The target is the copper chaperone PCu(A)C from an unclassified Streptomyces, possibly one domain of it: MKKTSTDIKAKAKTAWIRWIPHKGVPHAGYITLENSSDKQYEITKVTSSDYRNIEFYEEIVDSESRSVVRRDKAIVTAKRGLAFEPGGFYLMFKEPTRSLTPGNSARVVFFLDDGTVFKIRMPIATSRENL

The starting binder is a nanobody, numbered sequentially along its chain rather than by an antibody scheme: QVQLQESGGGLVQAGDSLRLSCAASGRTIFNYFIGWFRQAPGKEREFVAASYVMKDYADSVKGRFTISRNNAKNTVYLQMNSLKPEDTAVYYCVAIVFFPSSSGSDGDYPEYWGQGTQVTVSS

Predicted starting complex, target first:
């Protein structure tokens, strides 16, 4: 059993999964992680028993274009954190392992590069306003 | 707002190829999840193919169908090879906004659907 991180927490009311009713379309995950320490962390993997695969993507915006790139790691900066939200990183939850609908929740585990984990229950909804 | 227009459907023989197009207007779609769904009479709508960061395909079409994009033309294509009667359906293009712009009118997480194009494959 991996140790729970003491430095990483979710900002209240920021964690949720956007349910999309079309089989084959990933669900989008949102969360703001806070890092109270002077140490930078890397998230190396995100898992849930409710989804077969969870990936991170980064939106890259320059003066003339926008693109989205899949990433293997996400940096949680010291004394700040990391937000999975528009204009930054995205979580994509793929292939539900059971029937999931708005009002359900999924248990999600973030693995850090120091071998610790951050666990959170993420409510599933059609929009932020329906949380 | 995004409007999607499908084209390229028609009647073909088993073994033939078709190329469907989905032209988007209103906004650029290069950051959107763009996909194809199909619905045969009396059946539920099912996923066919998607292009986002990576390309995904339903198992029933892998190796026969290829999704591609031309971001400059704001258009997505579905190349359908080795068509079978079981591929007969109305094909719909969809654009899904997972992560709306912080400054855009996409405050909700909208889905945009085309009106569909009929593909009929005779034996």
């Amino acid at each position: 059993m991996k140790k729970t991180s003491t430095d990483i927490k979710a900002k209240a009311k920021t964690a949720w999964i956007r349910w999309i009713p079309h089989k084959g379309v990933p669900h989008a995950g949102y969360i703001t992680l806070e890092n109270s320490s002077d140490k930078q962390y890397e998230i190396t993997k995100v898992t849930s028993s409710d989804y077969r695969n969870i990936e991170f993507y980064e939106e890259i915006v320059d003066s003339e274009s926008r693109s989205v790139v899949r990433r293997d790691k996400a940096i949680v900066t010291a004394k700040r954190g990391l937000a999975f939200e528009p204009g930054g990183f995205y979580l994509m939850f793929k292939e539900p392992t059971r029937s999931l609908t708005p009002g359900n929740s999924a248990r999600v585990v973030f693995f850090l590069d120091d071998g610790t984990v951050f666990k959170i229950r993420m409510p599933i909804a059609t929009s932020r306003e329906n949380l | 707002q995004v409007q999607l227009q499908e084209s390229g459907g028609g009647l073909v023989q088993a073994g033939d190829s078709l190329r469907l197009s989905c032209a988007a207007s209103g906004r650029t779609i290069f950051n959107y999840f763009i996909g194809w769904f199909r619905q045969a009479p009396g059946k539920e709508r099912e996923f066919v193919a998607a292009s986002y960061v990576m390309k995904d395909y339903a198992d029933s079409v892998k190796g026969r169908f290829t999704i591609s994009r031309n971001n400059a033309k704001n258009t997505v294509y579905l190349q359908m090879n080795s068509l079978k009667p079981e591929d007969t359906a109305v094909y719909y293009c969809v654009a899904i906004v997972f992560f709306p712009s912080s400054s855009g009118s996409d405050g909700d997480y909208p889905e945009y659907w085309g009106q569909g194009t009929q593909v009929t494959v005779s034996s």

The site spans the target's loop from Ile20 to Pro26 and strands bearing Tyr30, Tyr57, Val68, Tyr90 and Met92, along with the charged Arg18, Glu55, Glu59, Arg66, Arg70 and Lys94. The nanobody meets it with all three CDR loops and part of its framework. Every structure and binding effect described here is computed by a prediction model, and none is measured. Each mutant is made from and compared with the current lead, the best design so far.

What happens when the starting binder takes both F30R in CDR1 and M54E in CDR2?

Result: The double mutant outperforms the start in silico and becomes the current lead. Binder Phe30 rested against target Arg66, whereas Arg30 only grazes that stretch. Binder Met54 hardly reached target Arg70, but Glu54 forms salt bridges with Arg70 and Lys94. These plausibly outweigh repulsion from nearby target Glu55, although this mutant cannot separate the two mutations.

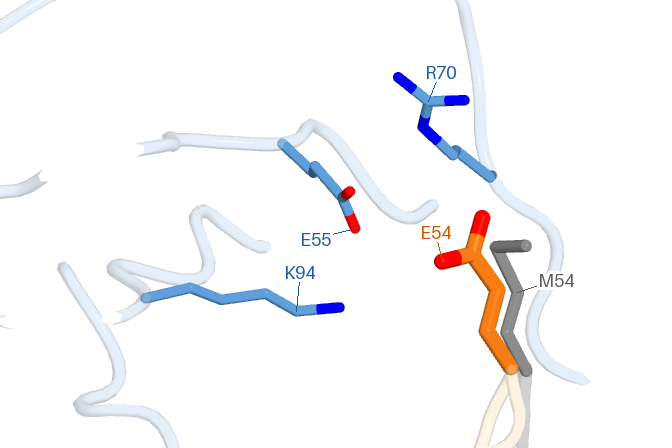
M54E is shown near target Glu55, Arg70 and Lys94, with the old side chain gray, the new one orange and target residues blue. Dashes in these pictures mark polar contacts in a single prediction; only those that persist from model to model count as bonds in the text.

How does V53K, which puts a positive charge in CDR2, fare?

Result: It underperforms the current lead in silico by a wide margin and is dropped. Binder Val53 nestles against target Tyr57, Val68, Val69 and Arg70. With lysine, the model cannot place the binder reliably. A long cation probably suits neither the hydrophobic patch nor the adjacent arginine.

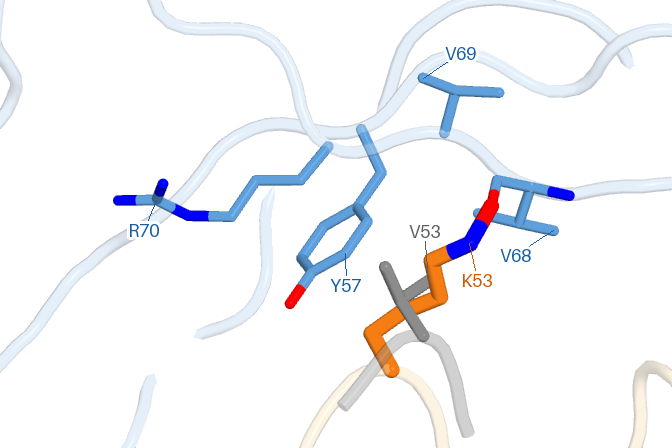
V53K is shown with target Tyr57, Val68, Val69 and Arg70.

What does F99I do by trading a CDR3 ring for a branched side chain?

Result: This mutant underperforms in silico, so the lead stands. Binder Phe99 lies against target Tyr30, Glu85, Pro86 and Tyr90, while Ile99 meets Glu59 and Tyr90. Neighboring binder Phe98 also loses target Ala28, suggesting that isoleucine disturbs how the loop sits.

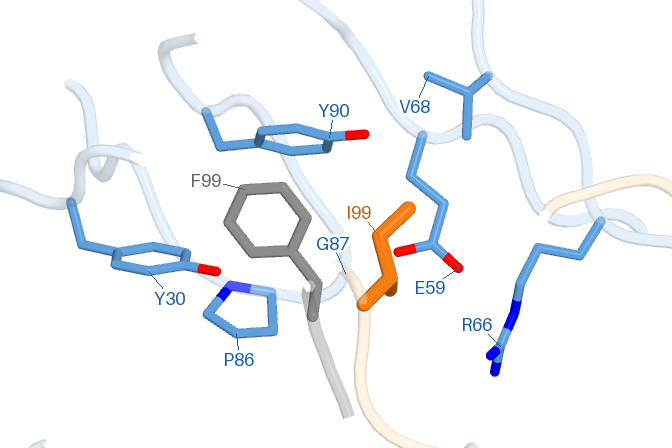
F99I is shown among target residues including Tyr30, Glu59, Pro86 and Tyr90.

What follows from enlarging a CDR1 ring with F33W?

Result: F33W outperforms the current lead in silico and is carried forward. Both rings contact target Val25 and Pro26, and the broader indole may cover this nonpolar loop more fully. Binder Phe99 also shifts from target Tyr30 toward Glu59 and Val68, so the gain need not be wholly local.

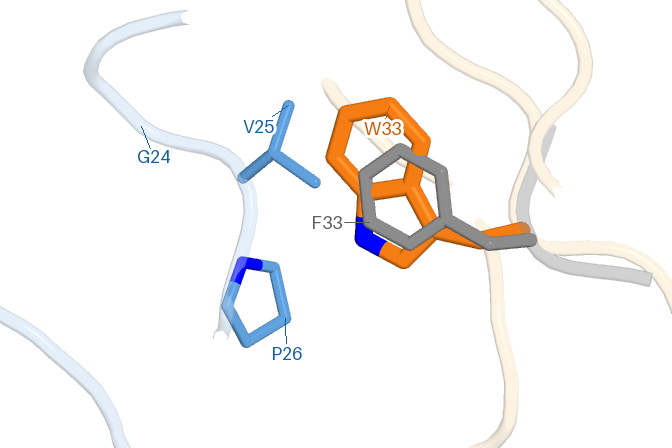
F33W is shown beside target Gly24, Val25 and Pro26.

How does the design respond to Y52L in CDR2?

Result: The mutant ties with the current lead in silico and is not kept. Binder Tyr52 contacts target Tyr57 and Met92 and hydrogen-bonds to Tyr90. Leu52 leans on target Val68 instead, and binder Phe99 leaves target Glu59. One hydrophobic contact seems able to stand in for another here.

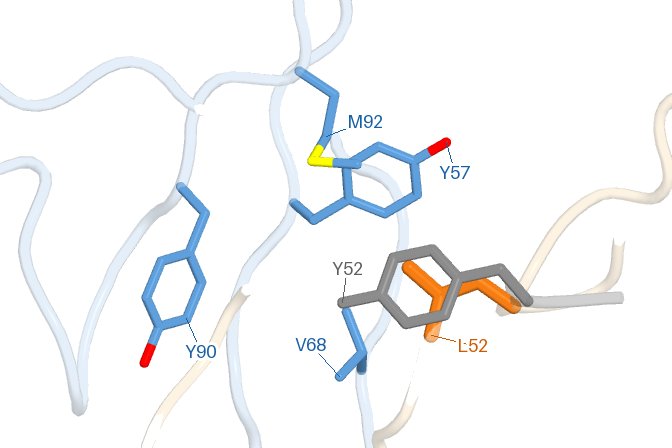
Y52L is shown with target Tyr57, Val68, Tyr90 and Met92.

What if R30F restores the original CDR1 residue?

Result: Performance in silico is about the same, and Arg30 stays. Binder Phe30 settles against target Arg66, which Arg30 merely brushed, while binder Asn31 loses its hydrogen bond to that residue's backbone. Since the reversal costs little, M54E probably supplied the gain in the first mutant.

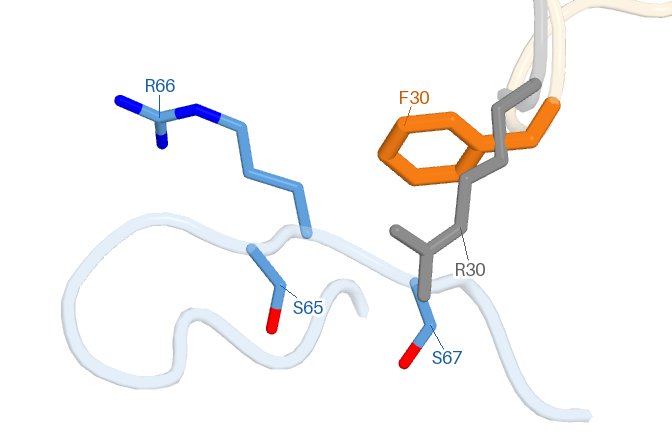
R30F is shown beside target Ser65, Arg66 and Ser67.

What comes of pairing Y52L with P100V in CDR3?

Result: The pair matches the current lead in silico, and neither mutation is retained. Of the tyrosine's target partners, binder Leu52 keeps only Tyr57. Binder Val100 skims target Pro86, where proline had no stable contact. Binder Asn31 loses its bond to the target Arg66 backbone and binder Tyr109 leaves target Trp16, with no evident net cost.

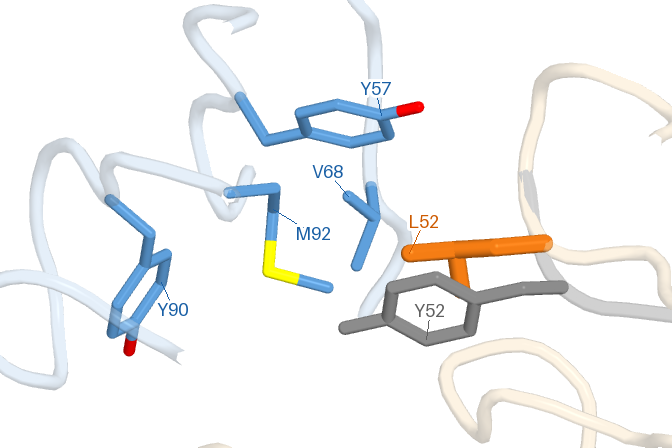
Y52L from the double mutant is shown with target Tyr57, Val68, Tyr90 and Met92.

What is the effect of adding a charge to CDR3 with S105K?

Result: The mutation is neutral in silico and is left behind. Neither serine nor lysine holds a contact with the target, so the charge apparently has no partner. A new contact between binder Asn31 and target Ser67 brings no clear benefit.

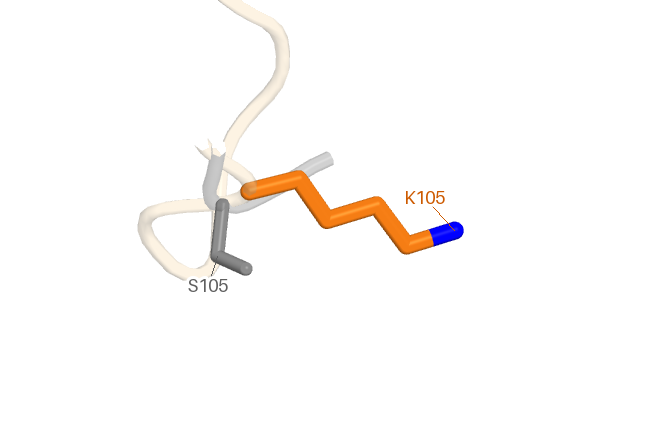
S105K is shown with no target residue close enough to draw.

How does P100G, which loosens the CDR3 backbone, compare?

Result: It comes out level in silico, so Pro100 remains. The proline has no consistent partner in this lead, and glycine only flanks target Pro86. Binder Asn31 gains target Ser67, and binder Ser102 makes a backbone hydrogen bond to target Arg128. Added flexibility may offset these contacts.

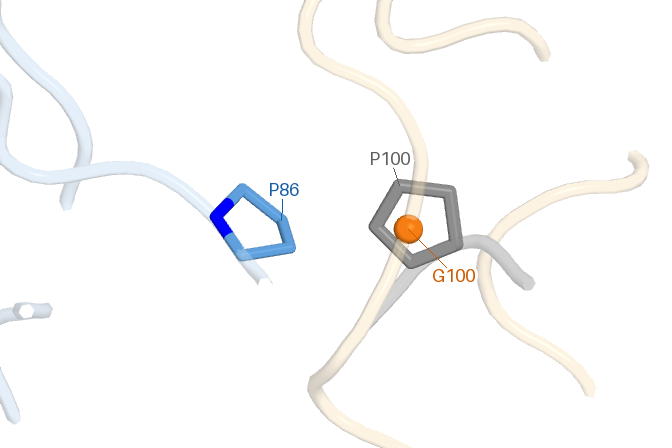
P100G is shown near target Pro86.

What does the larger ring of Y52W do in CDR2?

Result: The mutant performs much like the current lead in silico and is set aside. Binder Trp52 keeps target Tyr57 and Met92 and adds Val68, but lacks the hydrogen bond to Tyr90. Meanwhile binder Phe99 gives up target Val68, so the changes look like an even trade.

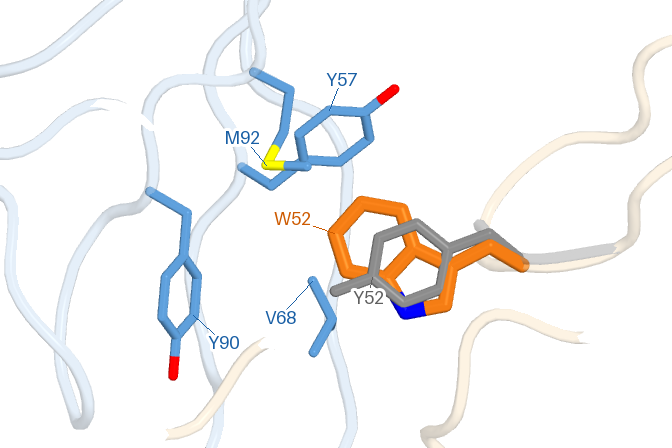
Y52W is shown with target Tyr57, Val68, Tyr90 and Met92.

What happens when V97W adds bulk to CDR3?

Result: Little changes in silico, and Val97 stays. Both residues make a backbone hydrogen bond to target Arg18, an interaction that needs no particular side chain. Tryptophan also reaches target Arg66, and binder Asn31 gains target Ser67 and Val68. The contacts do not explain why these additions bring no advantage.

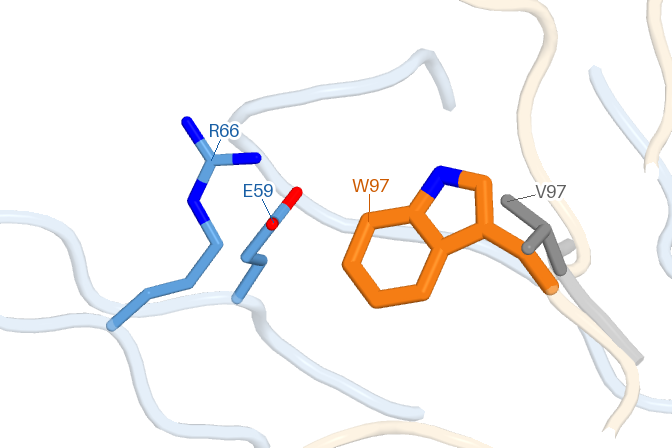
V97W is shown near target Glu59 and Arg66.

How does G107Y, further along CDR3, turn out?

Result: It is on a par with the current lead in silico and is not adopted. Binder Gly107 lightly brushes target Ser127, while tyrosine finds no lasting partner. The ring presumably has no target surface to cover.

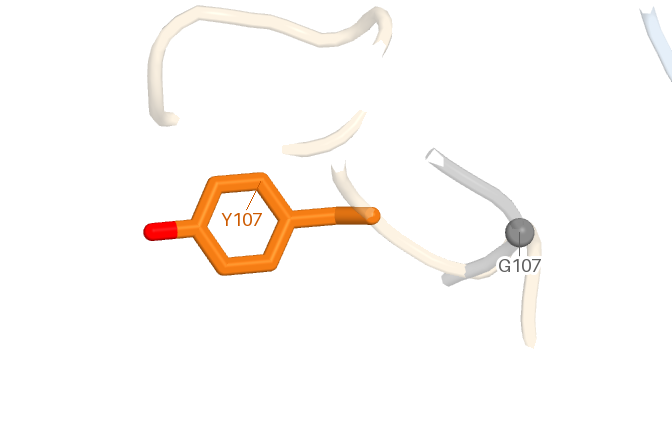
G107Y is shown with the old binder laid onto the new pose and no target residue close enough to draw.

What if F99G removes a CDR3 side chain altogether?

Result: The mutant outperforms the current lead in silico and replaces it. Binder Phe99 touched target Glu59, Val68 and Tyr90, whereas Gly99 has no persistent contact. Elsewhere, binder Asn31 exchanges its hydrogen bond to the target Arg66 backbone for one to Glu59 and gains Ser67, and binder Tyr52 gains target Val68. Glycine may free space or backbone motion that lets other residues settle, which the branched isoleucine would not offer.

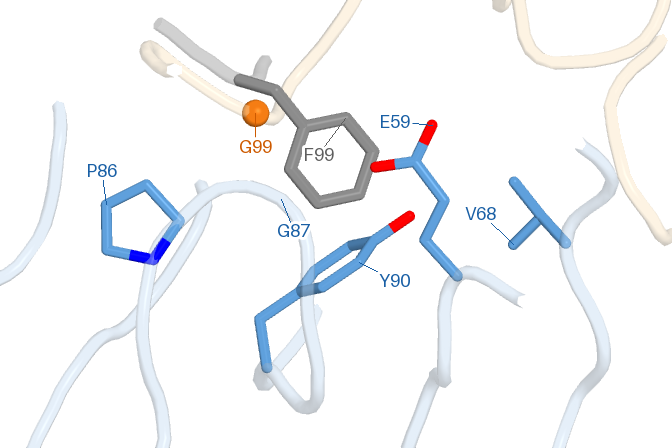
F99G is shown with target Glu59, Val68, Pro86, Gly87 and Tyr90.

How does Y52N, a small polar replacement in CDR2, fare?

Result: Y52N underperforms in silico and is discarded. Binder Tyr52 now contacts target Tyr57, Val68 and Met92 and bonds to Tyr90, while asparagine scarcely reaches Tyr57 and Met92. Binder Asn31 loses its bond to target Glu59, binder Pro100 moves from target Pro86 to Phe84, and binder Glu54 regains a salt bridge to target Lys94. Since leucine and tryptophan were tolerated in the previous lead, lost hydrophobic bulk is the likely cause.

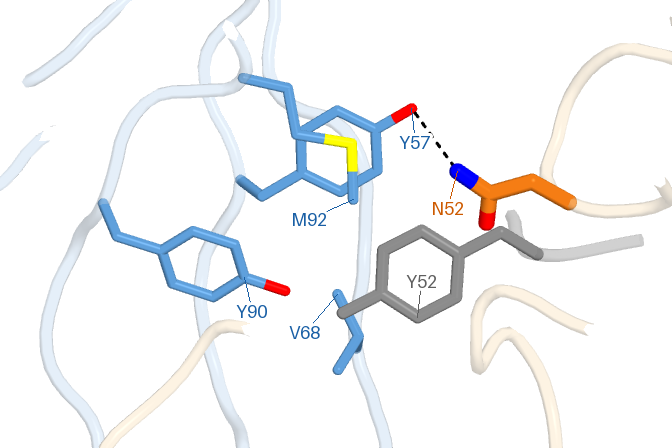
Y52N is shown with target Tyr57, Val68, Tyr90 and Met92.

What does V53Q, polar but uncharged, do in CDR2?

Result: It underperforms the current lead in silico, so Val53 is kept. Glutamine retains target Tyr57 and Val69 and reaches Arg70, but loses Val68. A new salt bridge from binder Asp56 to target Lys94 does not compensate. Together with V53K, this suggests that the patch prefers a compact nonpolar residue.

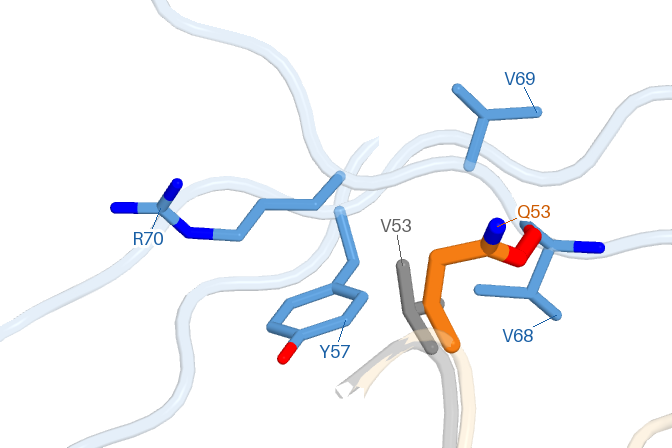
V53Q is shown with target Tyr57, Val68, Val69 and Arg70.

What follows when S101V makes CDR3 more hydrophobic?

Result: The outcome in silico is essentially unchanged, and Ser101 stays. Neither side chain engages the target consistently, so valine probably buries nothing useful at the interface.

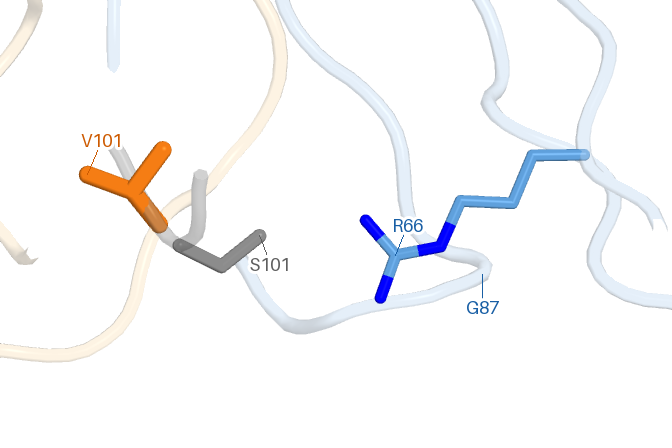
S101V is shown with target Arg66 and Gly87.

How does F98R, exchanging a CDR3 ring for a cation, compare?

Result: The mutant severely underperforms in silico and is rejected. Binder Phe98 sits among target Ile20, Val25, Pro26, Ala28, Tyr90 and Met92, with a backbone hydrogen bond to Tyr30. With arginine, no dependable arrangement of the complex emerges. Burying a charge in this largely nonpolar pocket is probably too costly.

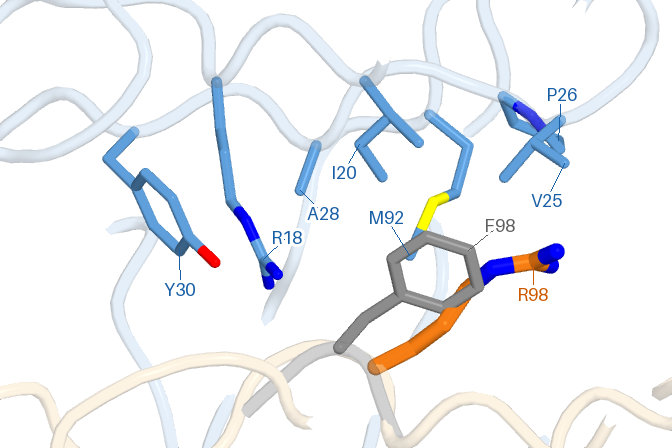
F98R is shown among target Arg18, Ile20, Val25, Pro26, Ala28, Tyr30 and Met92.

What happens when Y109S trims a side chain late in CDR3?

Result: The mutant holds even in silico, and the lead is unchanged. Binder Tyr109 lies against target Arg18, and serine gives up that contact. The interaction therefore appears to add little to predicted binding.

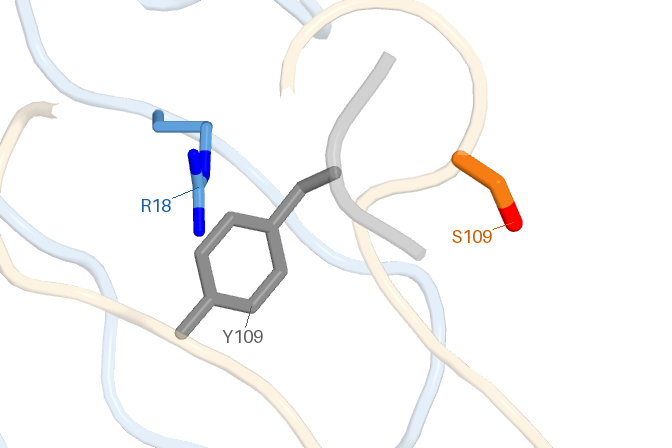
Y109S is shown beside target Arg18.

The best design carries F30R, F33W, M54E and F99G. It far outperforms the start in silico, although confidence in its predicted interface is only moderate.

Its sequence is: QVQLQESGGGLVQAGDSLRLSCAASGRTIRNYWIGWFRQAPGKEREFVAASYVEKDYADSVKGRFTISRNNAKNTVYLQMNSLKPEDTAVYYCVAIVFGPSSSGSDGDYPEYWGQGTQVTVSS

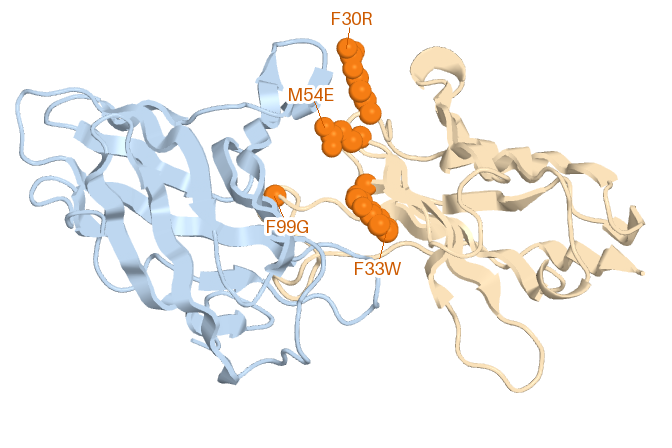
The final complex is shown with the target pale blue, the binder pale orange and side chains that differ from the start as orange spheres.

For this target, the predictions favor a hydrophobic center built on binder Phe98, in the pocket between the target's Ile20 to Pro26 loop and Met92, with a broad ring such as binder Trp33 over target Val25 and Pro26. Around target Tyr57 and Val68, they favor a compact nonpolar residue at binder position 53 and hydrophobic bulk at 52, where tyrosine, leucine and tryptophan performed alike. An acid at binder position 54 appears to suit target Arg70, and glycine is preferred to phenylalanine or isoleucine at 99, perhaps because it lets binder Asn31 reach target Glu59.

Binder Phe37, Phe47, Ile96, Glu111 and Trp113 also hold the target loop around His22 in the model, but no mutant tests them. The substitutions tried at binder positions 30, 97, 100, 101, 105, 107 and 109 make little predicted difference. What the predictions disfavor is a small polar residue at 52, glutamine at 53 and, above all, a positive charge at 53 or 98.